The site on this DUF465 domain-containing protein from Enterococcus poses a problem of mixed chemistry. Its helices set leucines among acidic and basic side chains, so a binder has to cover greasy surface while accommodating charges of both signs.

Target: MNKEIEQRIAELREKYKELPPEKKAEWEHHIKKRNFLNYKKIELIKSELLRLEARRAQLELCDREKELGLIEKKITCKKEKLLRYLGKQLNQ

Starting nanobody (VHH): QVQLQESGGGLVQPGGSLRLSCAASGDTSSINSHGWYRQSPGKQRELVATILLGDLLDHVYSVKGRFTISRENAKNAWYLQMNSLKPEDTGVYYCHATLKSRRHSWGQGTQVTVSS

Structure prediction before any mutation:
Amino acid sequence: MNKEIEQRIAELREKYKELPPEKKAEWEHHIKKRNFLNYKKIELIKSELLRLEARRAQLELCDREKELGLIEKKITCKKEKLLRYLGKQLNQ
Amino acid sequence: QVQLQESGGGLVQPGGSLRLSCAASGDTSSINSHGWYRQSPGKQRELVATILLGDLLDHVYSVKGRFTISRENAKNAWYLQMNSLKPEDTGVYYCHATLKSRRHSWGQGTQVTVSS
């Protein structure tokens, strides 16, 4: 994984890691209400990431090294997109 | 090199709860992501839960709303809280980590059996 994306993931985790559950629910409600189209894009990216993570696990068990490289690039790209949309949603 | 050890499996009645633990040892600073998978006899291993970014986790369709993944960085551990268990949740549960330099690690698995 690219060092820049790992650092950005760590920064986002730090921002959210200590919120109580009710505050997280408030944030999600606020985010959805404020920019519905951006929220829908975030949900689509999350769904795609889950599918790619599941596929990666299957490839790991089958030792398909070439395909692992390709899917990990896709996962990295999607994580970068997720970070961009989350940054937009939170900083508006 | 990262070693993963699951614990907390066992026999539970339908409707019950279990908490699985995954302890990581070795080069734990190399861990990039955390997840839980399960495998029933005759089926492929399936994703149960993973940590995406912060608390923006999403559960896999079959266990959505009943299972929660959490992490405890101070102990190099993460957990799977399983509530409202059903017989179809029976299987071997594996913790999984991705590592830097495109490596990965799987635990050996812990058996969960949901039966009357």

Every structure here is modeled, and every verdict on binding is a prediction from the modeled interface, with nothing measured. Numbering is sequential along each chain rather than following an antibody scheme, and residues belong to the binder unless marked as the target's.

At the start, framework residues Y37, R45 and W106 lie against target A57 and L61, CDR3 meets the area around target E60, and CDR2 reaches several hydrophobic side chains. Each design is built on the incumbent, the best so far, and compared with it.

## Design 1: CDR1, CDR2 and CDR3

In N32Q+L52I+H104Y, the outgoing N32 grazes target E6, L52 rests on target K46 and L50, and H104 lies against target E60. The calculation has no clear preference, so the starting sequence stays. Q32 finds no lasting partner, I52 moves to target L49, and Y104 keeps the histidine's contact. Similar side chains seem to be doing similar work.

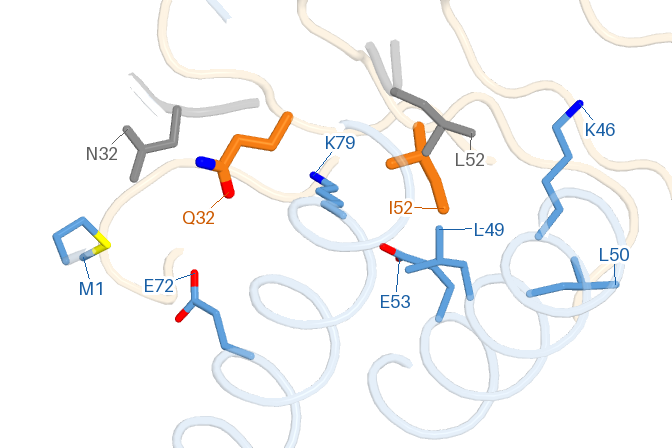
L52I and N32Q are shown near target K46, L49 and L50, with old side chains gray, new ones orange and target residues blue. Here and below, any dashes link polar atoms that lie close in one sampled model; the text goes by what most predictions agree on, which may be fewer bonds.

## Design 2: Positions 96 and 102

H96R+R102Q replaces a histidine that packs and hydrogen-bonds with target E60, and an arginine lying on target G69 and E72. The pair is strongly disfavored by the calculation and is dropped. The model cannot place this binder reliably, so any explanation is tentative. Arginine could complement E60, but it may be too long for the histidine's space, and it would bring positive charge near target R56.

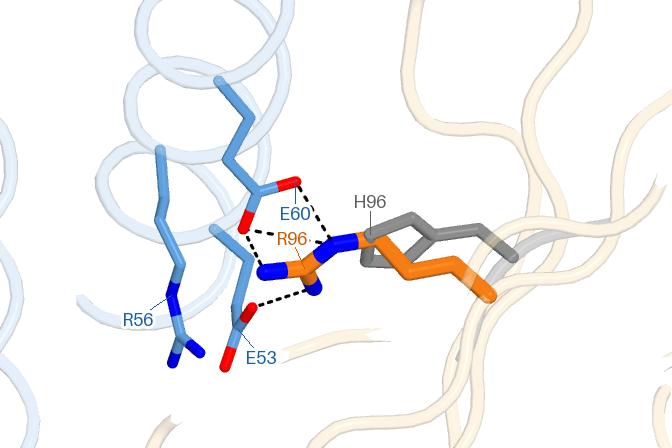
H96R is shown with target E53, R56 and E60.

## Design 3: Positions 57, 58 and 104

Before L57T+D58N+H104Y, L57 has no steady partner, D58 sits near the like charge of target E43, and H104 contacts target E60. The swaps are predicted to boost binding greatly, and all three enter the new incumbent.

The pose shifts. T57 hydrogen-bonds through its backbone to target K46, while N58 bonds to that lysine's backbone and packs on it and target L50. Y104 stays on E60. Elsewhere, T50 bonds to target E53, L56 reaches target L82, and V60 covers target L50 as L52 lets go of K46 and L50. Trading a repelled carboxylate for a neutral amide plausibly lets CDR2 settle, though no swap is isolated.

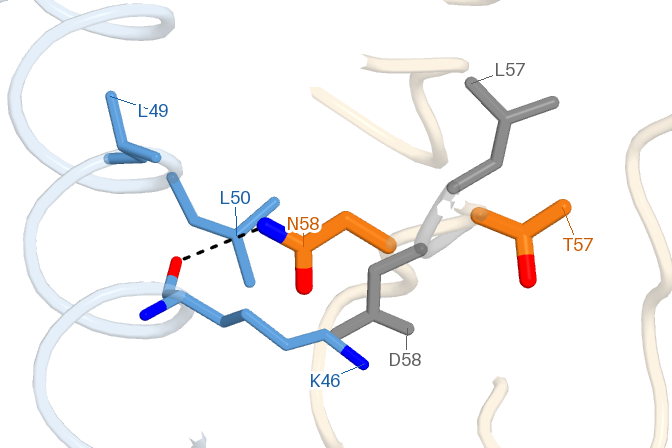
D58N and L57T are shown beside target K46, L49 and L50.

## Design 4: Positions 55, 56 and 104

D55R+L56I+Y104W alters a salt bridge from D55 to target K24, along with the packing of L56 on target L82 and Y104 on target E60. Predicted binding is about level, and the incumbent stands. R55 has no steady contact, I56 moves to target L86, and W104 spans target E60 and L68. Either the bridge matters little or the larger ring makes up for it.

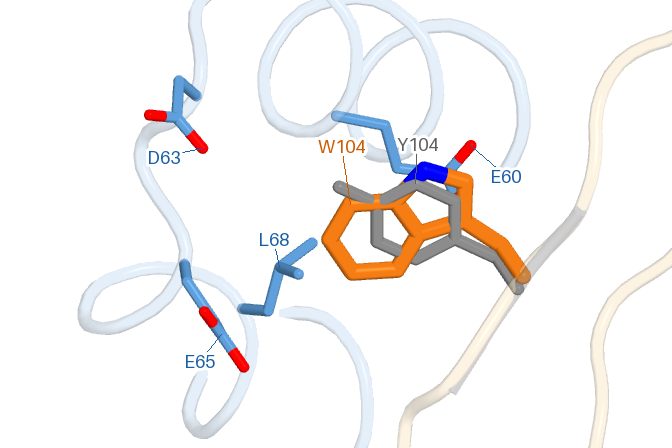
Y104W is shown among target E60, D63, E65 and L68.

## Design 5: Glutamates at 53 and 104

L53 sits on target L82 and L83, and Y104 on target E60, when L53E+Y104E makes both acidic. This is predicted to diminish binding sharply and is not kept. Salt bridges do form, from position 53 to target R13 and from 104 to target R56. But E104 also faces target E60 and E72, H96 loses its hold on E60, and position 53 gives up target L82. Repulsion and lost packing probably outweigh the new ion pairs.

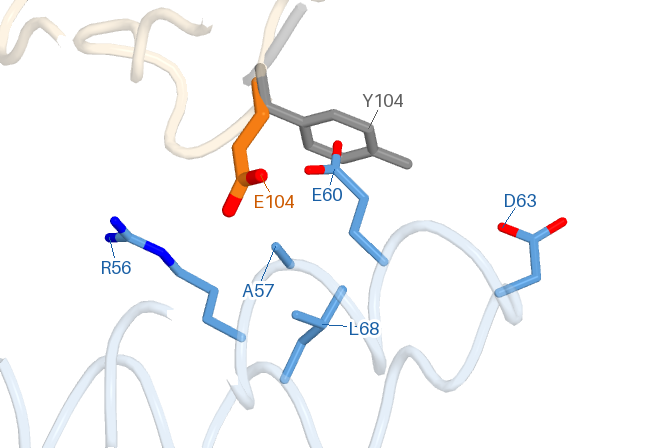
Y104E is shown near target R56, E60 and D63.

## Design 6: Positions 33, 50 and 56

S33R+T50S+L56Y changes a serine skimming target R56 and K79, a threonine that packs and hydrogen-bonds with target E53, and the leucine on target L82. The calculation disfavors the set heavily, leaving the incumbent in place. R33 pairs with target E72 but approaches the positive R56 and K79. S50 keeps the hydrogen bond without the packing, and Y56 shifts to target L86. Charge repulsion is a plausible cost, as is poorer packing.

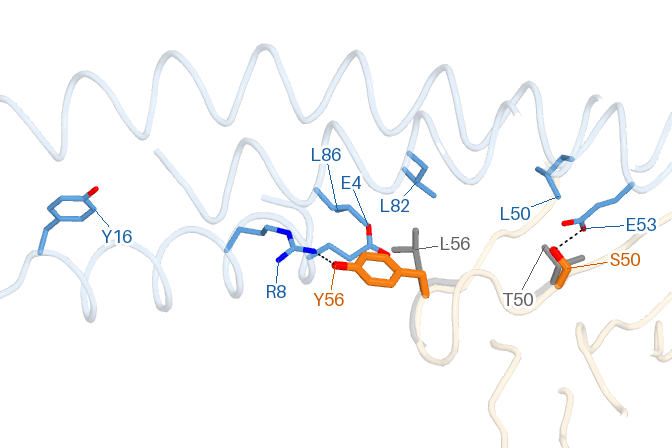
L56Y and T50S are shown with target E53, L82 and L86.

## Design 7: Positions 55 and 59

With D55G+H59E, the aspartate bridging to target K24 goes, as does a histidine that brushes target L50. The prediction hardly moves, and neither swap is retained. G55 has no lasting contact, E59 remains marginal, and L56 adds target L86. The K24 bridge again looks dispensable, perhaps because exposed ion pairs gain little over hydration.

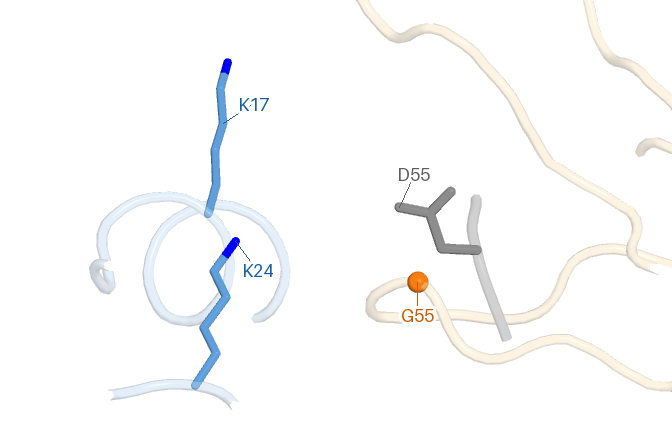
D55G is shown with target K17 and K24.

## Design 8: Positions 55 and 98

D55Y+T98V replaces the partner of target K24 and a threonine resting on target R56. The calculation is indifferent, so the incumbent holds. Y55 only grazes target L86, while V98 packs as threonine does. Since the two have nearly the same shape, the hydroxyl at 98 appears unimportant.

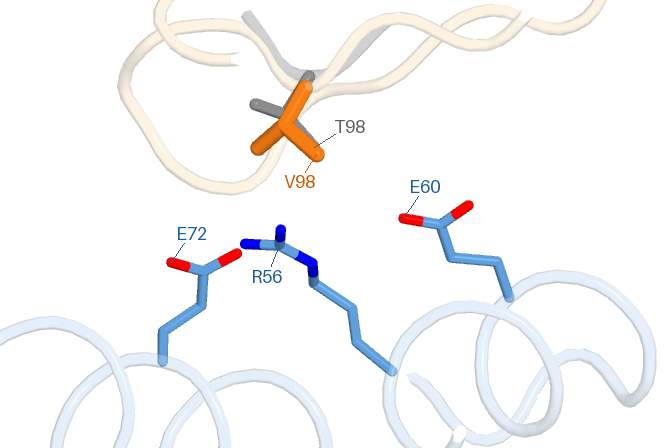
T98V is shown beside target R56, E60 and E72.

## Design 9: Positions 52, 57 and 102

Going into L52D+T57Q+R102S, L52 lightly touches target L49, E53, K79 and L82, T57 has its backbone bond to target K46, and R102 lies on target G69. Expected binding is essentially unchanged, and nothing carries forward. D52 and Q57 make only glancing contacts, and T50 loses its bond to target E53. S102 bonds to target E72 and Y104 gains target L68, which may offset those losses.

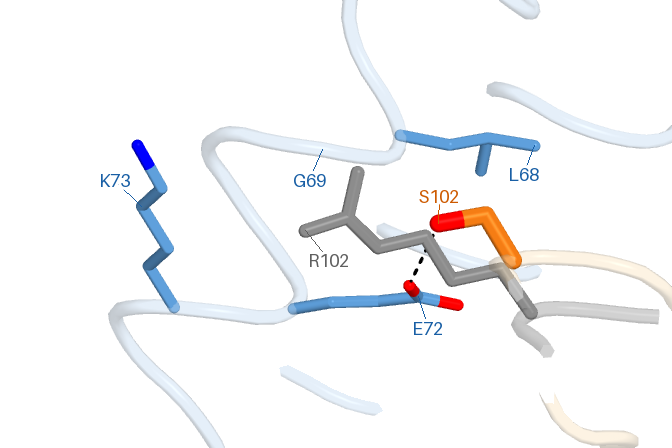
R102S is shown near target L68, G69 and E72.

## Design 10: Positions 52, 56 and 58

L52F+L56Y+N58S replaces the loosely engaged L52, the leucine on target L82, and the asparagine holding target K46 and L50. A steep fall in binding is predicted, and the set is discarded. F52 packs on target K46, L49 and L82, and Y56 on target L86. S58 keeps only L50, and T50 loses its bond to target E53. Added aromatic bulk apparently cannot replace the asparagine's backbone bond, and may itself disturb the loop.

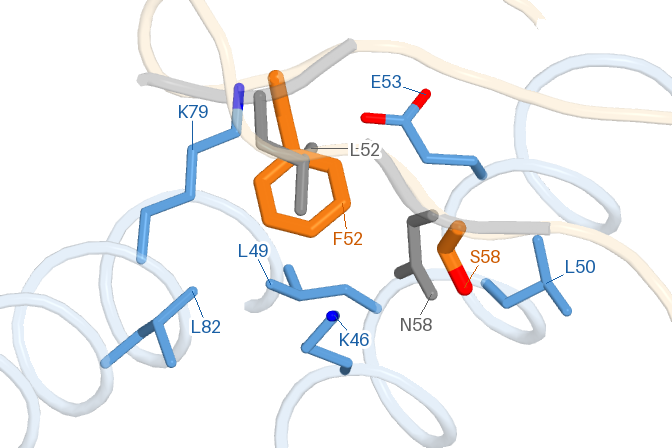
L52F and N58S are shown with target K46, L49, L50 and L82.

## Design 11: Positions 50, 52 and 104

T50Y+L52V+Y104W involves the threonine bonded to target E53, the lightly touching L52, and the tyrosine on target E60. It is strongly disfavored by the calculation and set aside. Y50 lies on target L50 and E53 without the hydrogen bond, V52 remains loose, and L56 leaves target L82. W104 spans target E60 and L68 as in the neutral design 4, so suspicion falls on CDR2, where a ring at 50 may be too large.

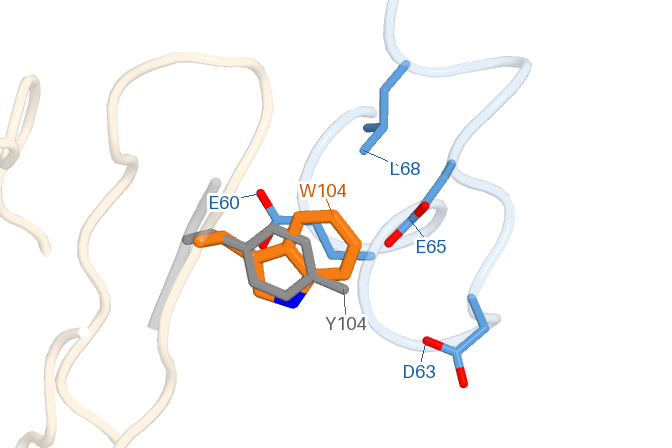
Y104W is shown with target E60, D63, E65 and L68.

## Design 12: Valines at 28 and 98

In T28V+T98V, the first threonine has no steady target contact and the second lies on target R56. The predicted result is a tie, which the incumbent survives. V28 stays unengaged and V98 keeps the packing, while a hydrogen bond to target Q58 passes from the R45 backbone to Q44. Neither hydroxyl seems necessary.

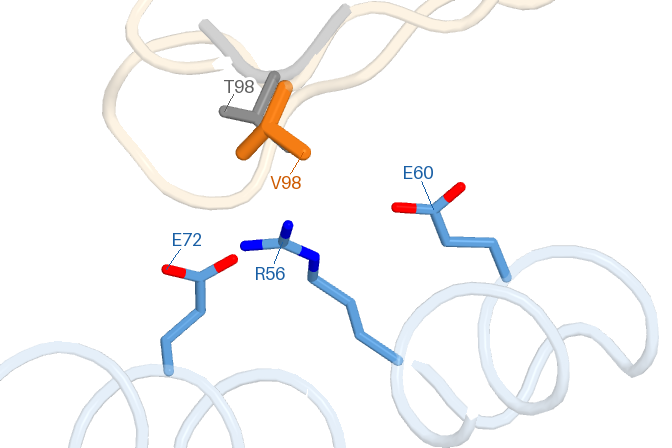
T98V is shown near target R56, E60 and E72.

## Design 13: Positions 52 and 104

L52I+Y104K branches the loosely held L52 differently and replaces the ring on target E60 with lysine. The swaps are predicted to diminish binding severely and are not adopted. I52 only skims target K46 and L82, and K104 packs on E60 without a salt bridge. L56, H96 and R102 all lose packing. Since design 1 tolerates I52, albeit before the pose shift, lysine is the likelier cause: a flexible chain may support its neighbors less well than a ring.

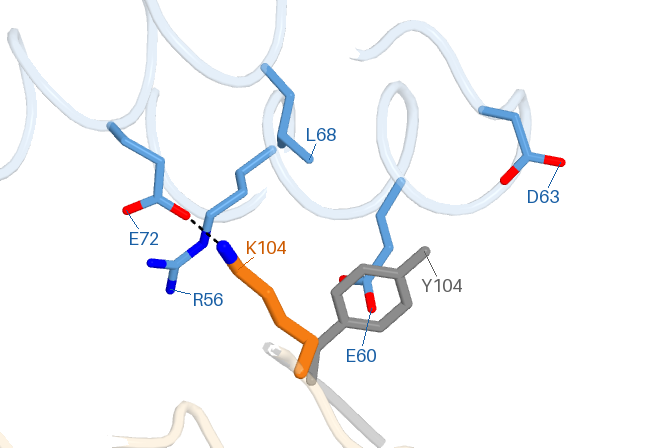
Y104K is shown among target R56, E60, L68 and E72.

## Design 14: Positions 56 and 57

L56K+T57W replaces the leucine on target L82 and the threonine whose backbone bonds to target K46. The calculation disfavors the pair, and the incumbent remains. The pose shifts, with W57 lying across target L83, L86 and L90 and K56 finding no steady partner. N58 loses K46, and T50 its bond to target E53. The tryptophan seems to gain its hydrophobic patch at the expense of the loop's existing fit.

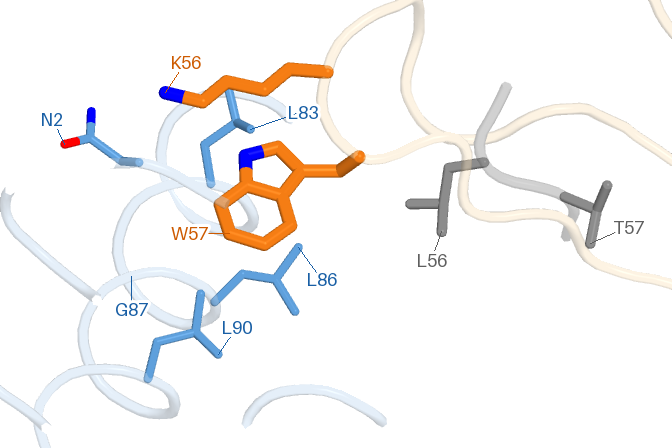
T57W and L56K are shown near target L83, L86 and L90, with the old binder laid onto the new pose.

## Design 15: Positions 33 and 52

S33D+L52I acts on two weakly engaged residues, S33 near target R56 and K79, and L52 near target L49, E53, K79 and L82. It is favored by the calculation and becomes the incumbent. D33 forms a salt bridge with K79 while I52 packs on the same lysine, plausibly serving both its charged tip and its hydrocarbon stem. The gain comes despite D33 lying near target E53, and despite the loss of the T57 backbone bond and of packing by T98 on target R56 and R102 on target G69.

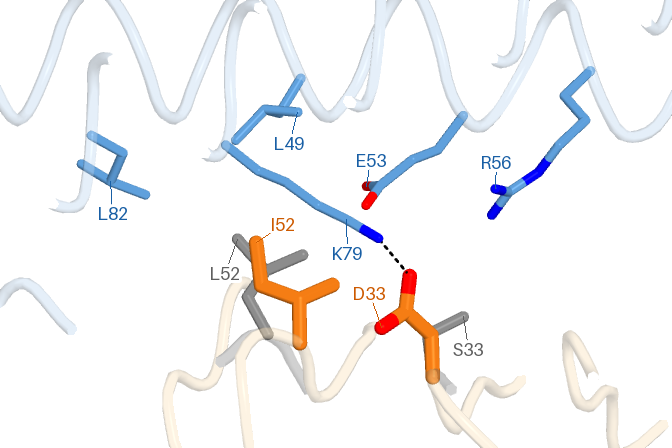
L52I and S33D are shown with target E53, R56 and K79.

## Design 16: Positions 33, 55 and 104

D33L+D55H+Y104T removes the bridge to target K79, an aspartate now grazing target M1, and the ring on target E60. Binding is predicted to fall a long way, so the swaps are dropped. No dependable pose emerges to explain why. Position 55 has tolerated varied side chains, which makes 33 and 104 the likelier sources.

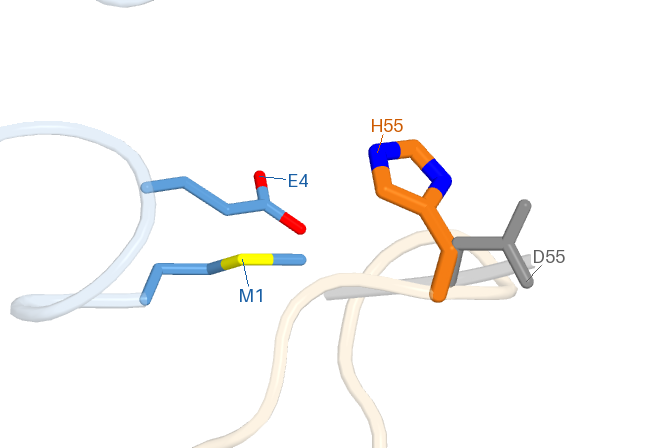
D55H is shown near target M1 and E4, with the variant laid onto the earlier design's pose.

## Design 17: Positions 52, 56 and 102

Ahead of I52R+L56F+R102N, I52 rests on target K79, L56 on target M1, L82 and L86, and R102 on target E72. The calculation disfavors this set by a wide margin, and the incumbent stays. R52 and N102 keep their partners, but F56 retains only L86, and L53 loses target K79 and L83. Thinner hydrophobic packing probably contributes, and an arginine beside K79 may add repulsion.

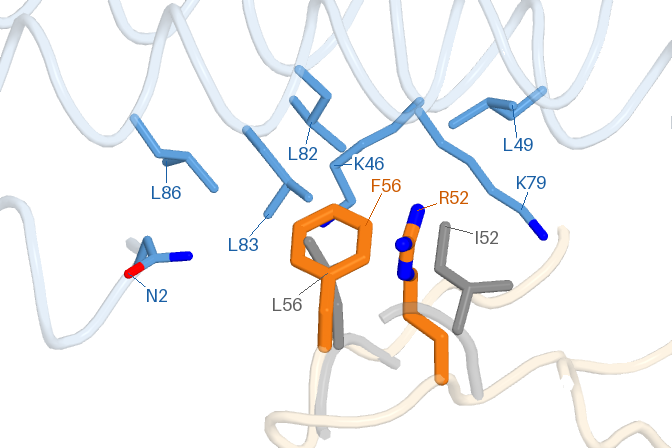
L56F and I52R are shown with target K79, L82, L83 and L86.

## Design 18: Positions 33, 52 and 59

D33A+I52L+H59I changes both the bridge and the packing on target K79, plus the histidine brushing target L50. It is predicted to diminish binding and is not kept. A33 and L52 only skim K79, and I59 stays marginal. The contacts surrendered in design 15 return, while Q44 and T50 lose packing. This near reversal supports the value of engaging K79, without separating the roles of 33 and 52.

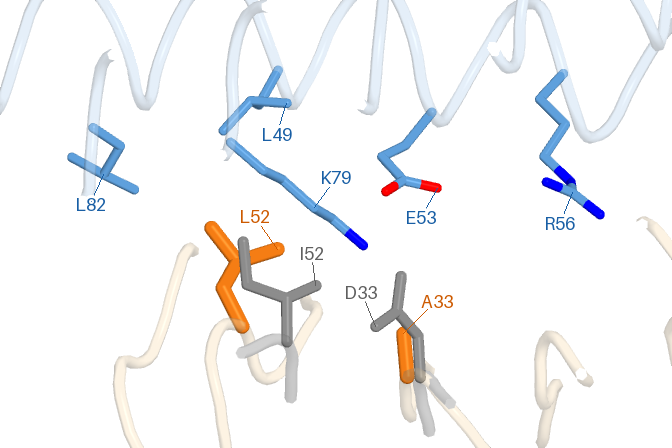
I52L and D33A are shown near target E53, K79 and L82.

## What the predictions favor

Design 15 is the best overall. It carries S33D+L52I+L57T+D58N+H104Y, has a confidently modeled interface, and is predicted to bind far better than the start.

Final nanobody: QVQLQESGGGLVQPGGSLRLSCAASGDTSSINDHGWYRQSPGKQRELVATIILGDLTNHVYSVKGRFTISRENAKNAWYLQMNSLKPEDTGVYYCHATLKSRRYSWGQGTQVTVSS

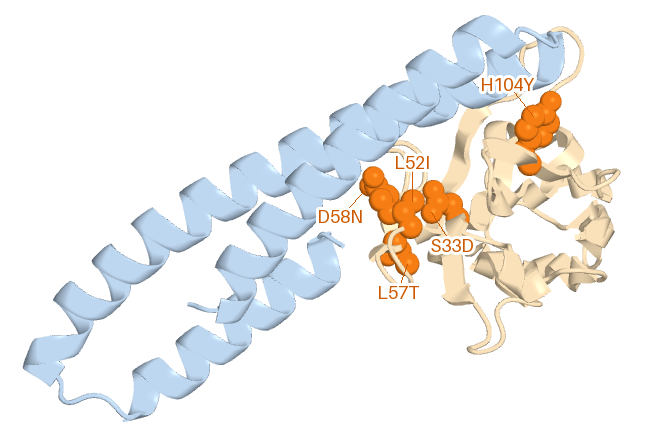
The whole final complex is shown with the target pale blue, the binder pale orange and side chains that differ from the start as orange spheres.

Because the swaps come in groups, preferences at single positions are inferences. The predictions favor a neutral amide at 58 to meet the backbone of target K46, and an aspartate at 33 with isoleucine at 52 to engage target K79. Aliphatic side chains at 53 and 56 suit target L82, L83 and L86, and a compact threonine at 50 suits target E53. Around target E60, they favor histidine at 96 and a ring at 104.

The framework also carries the interface, with Y37, R45, L47, V60 and W106 covering target L50, A54, A57 and L61, though these positions are never varied. Positions 28, 55, 59 and 98 look permissive for the side chains tried.

The calculation disfavors designs with charge at 53 or 104, arginine at 33 or 96, lysine at 56, or bulky rings at 50, 52, 56 or 57. On this surface, a new salt bridge looks worthwhile only where the surrounding charges allow it and the main hydrophobic packing survives.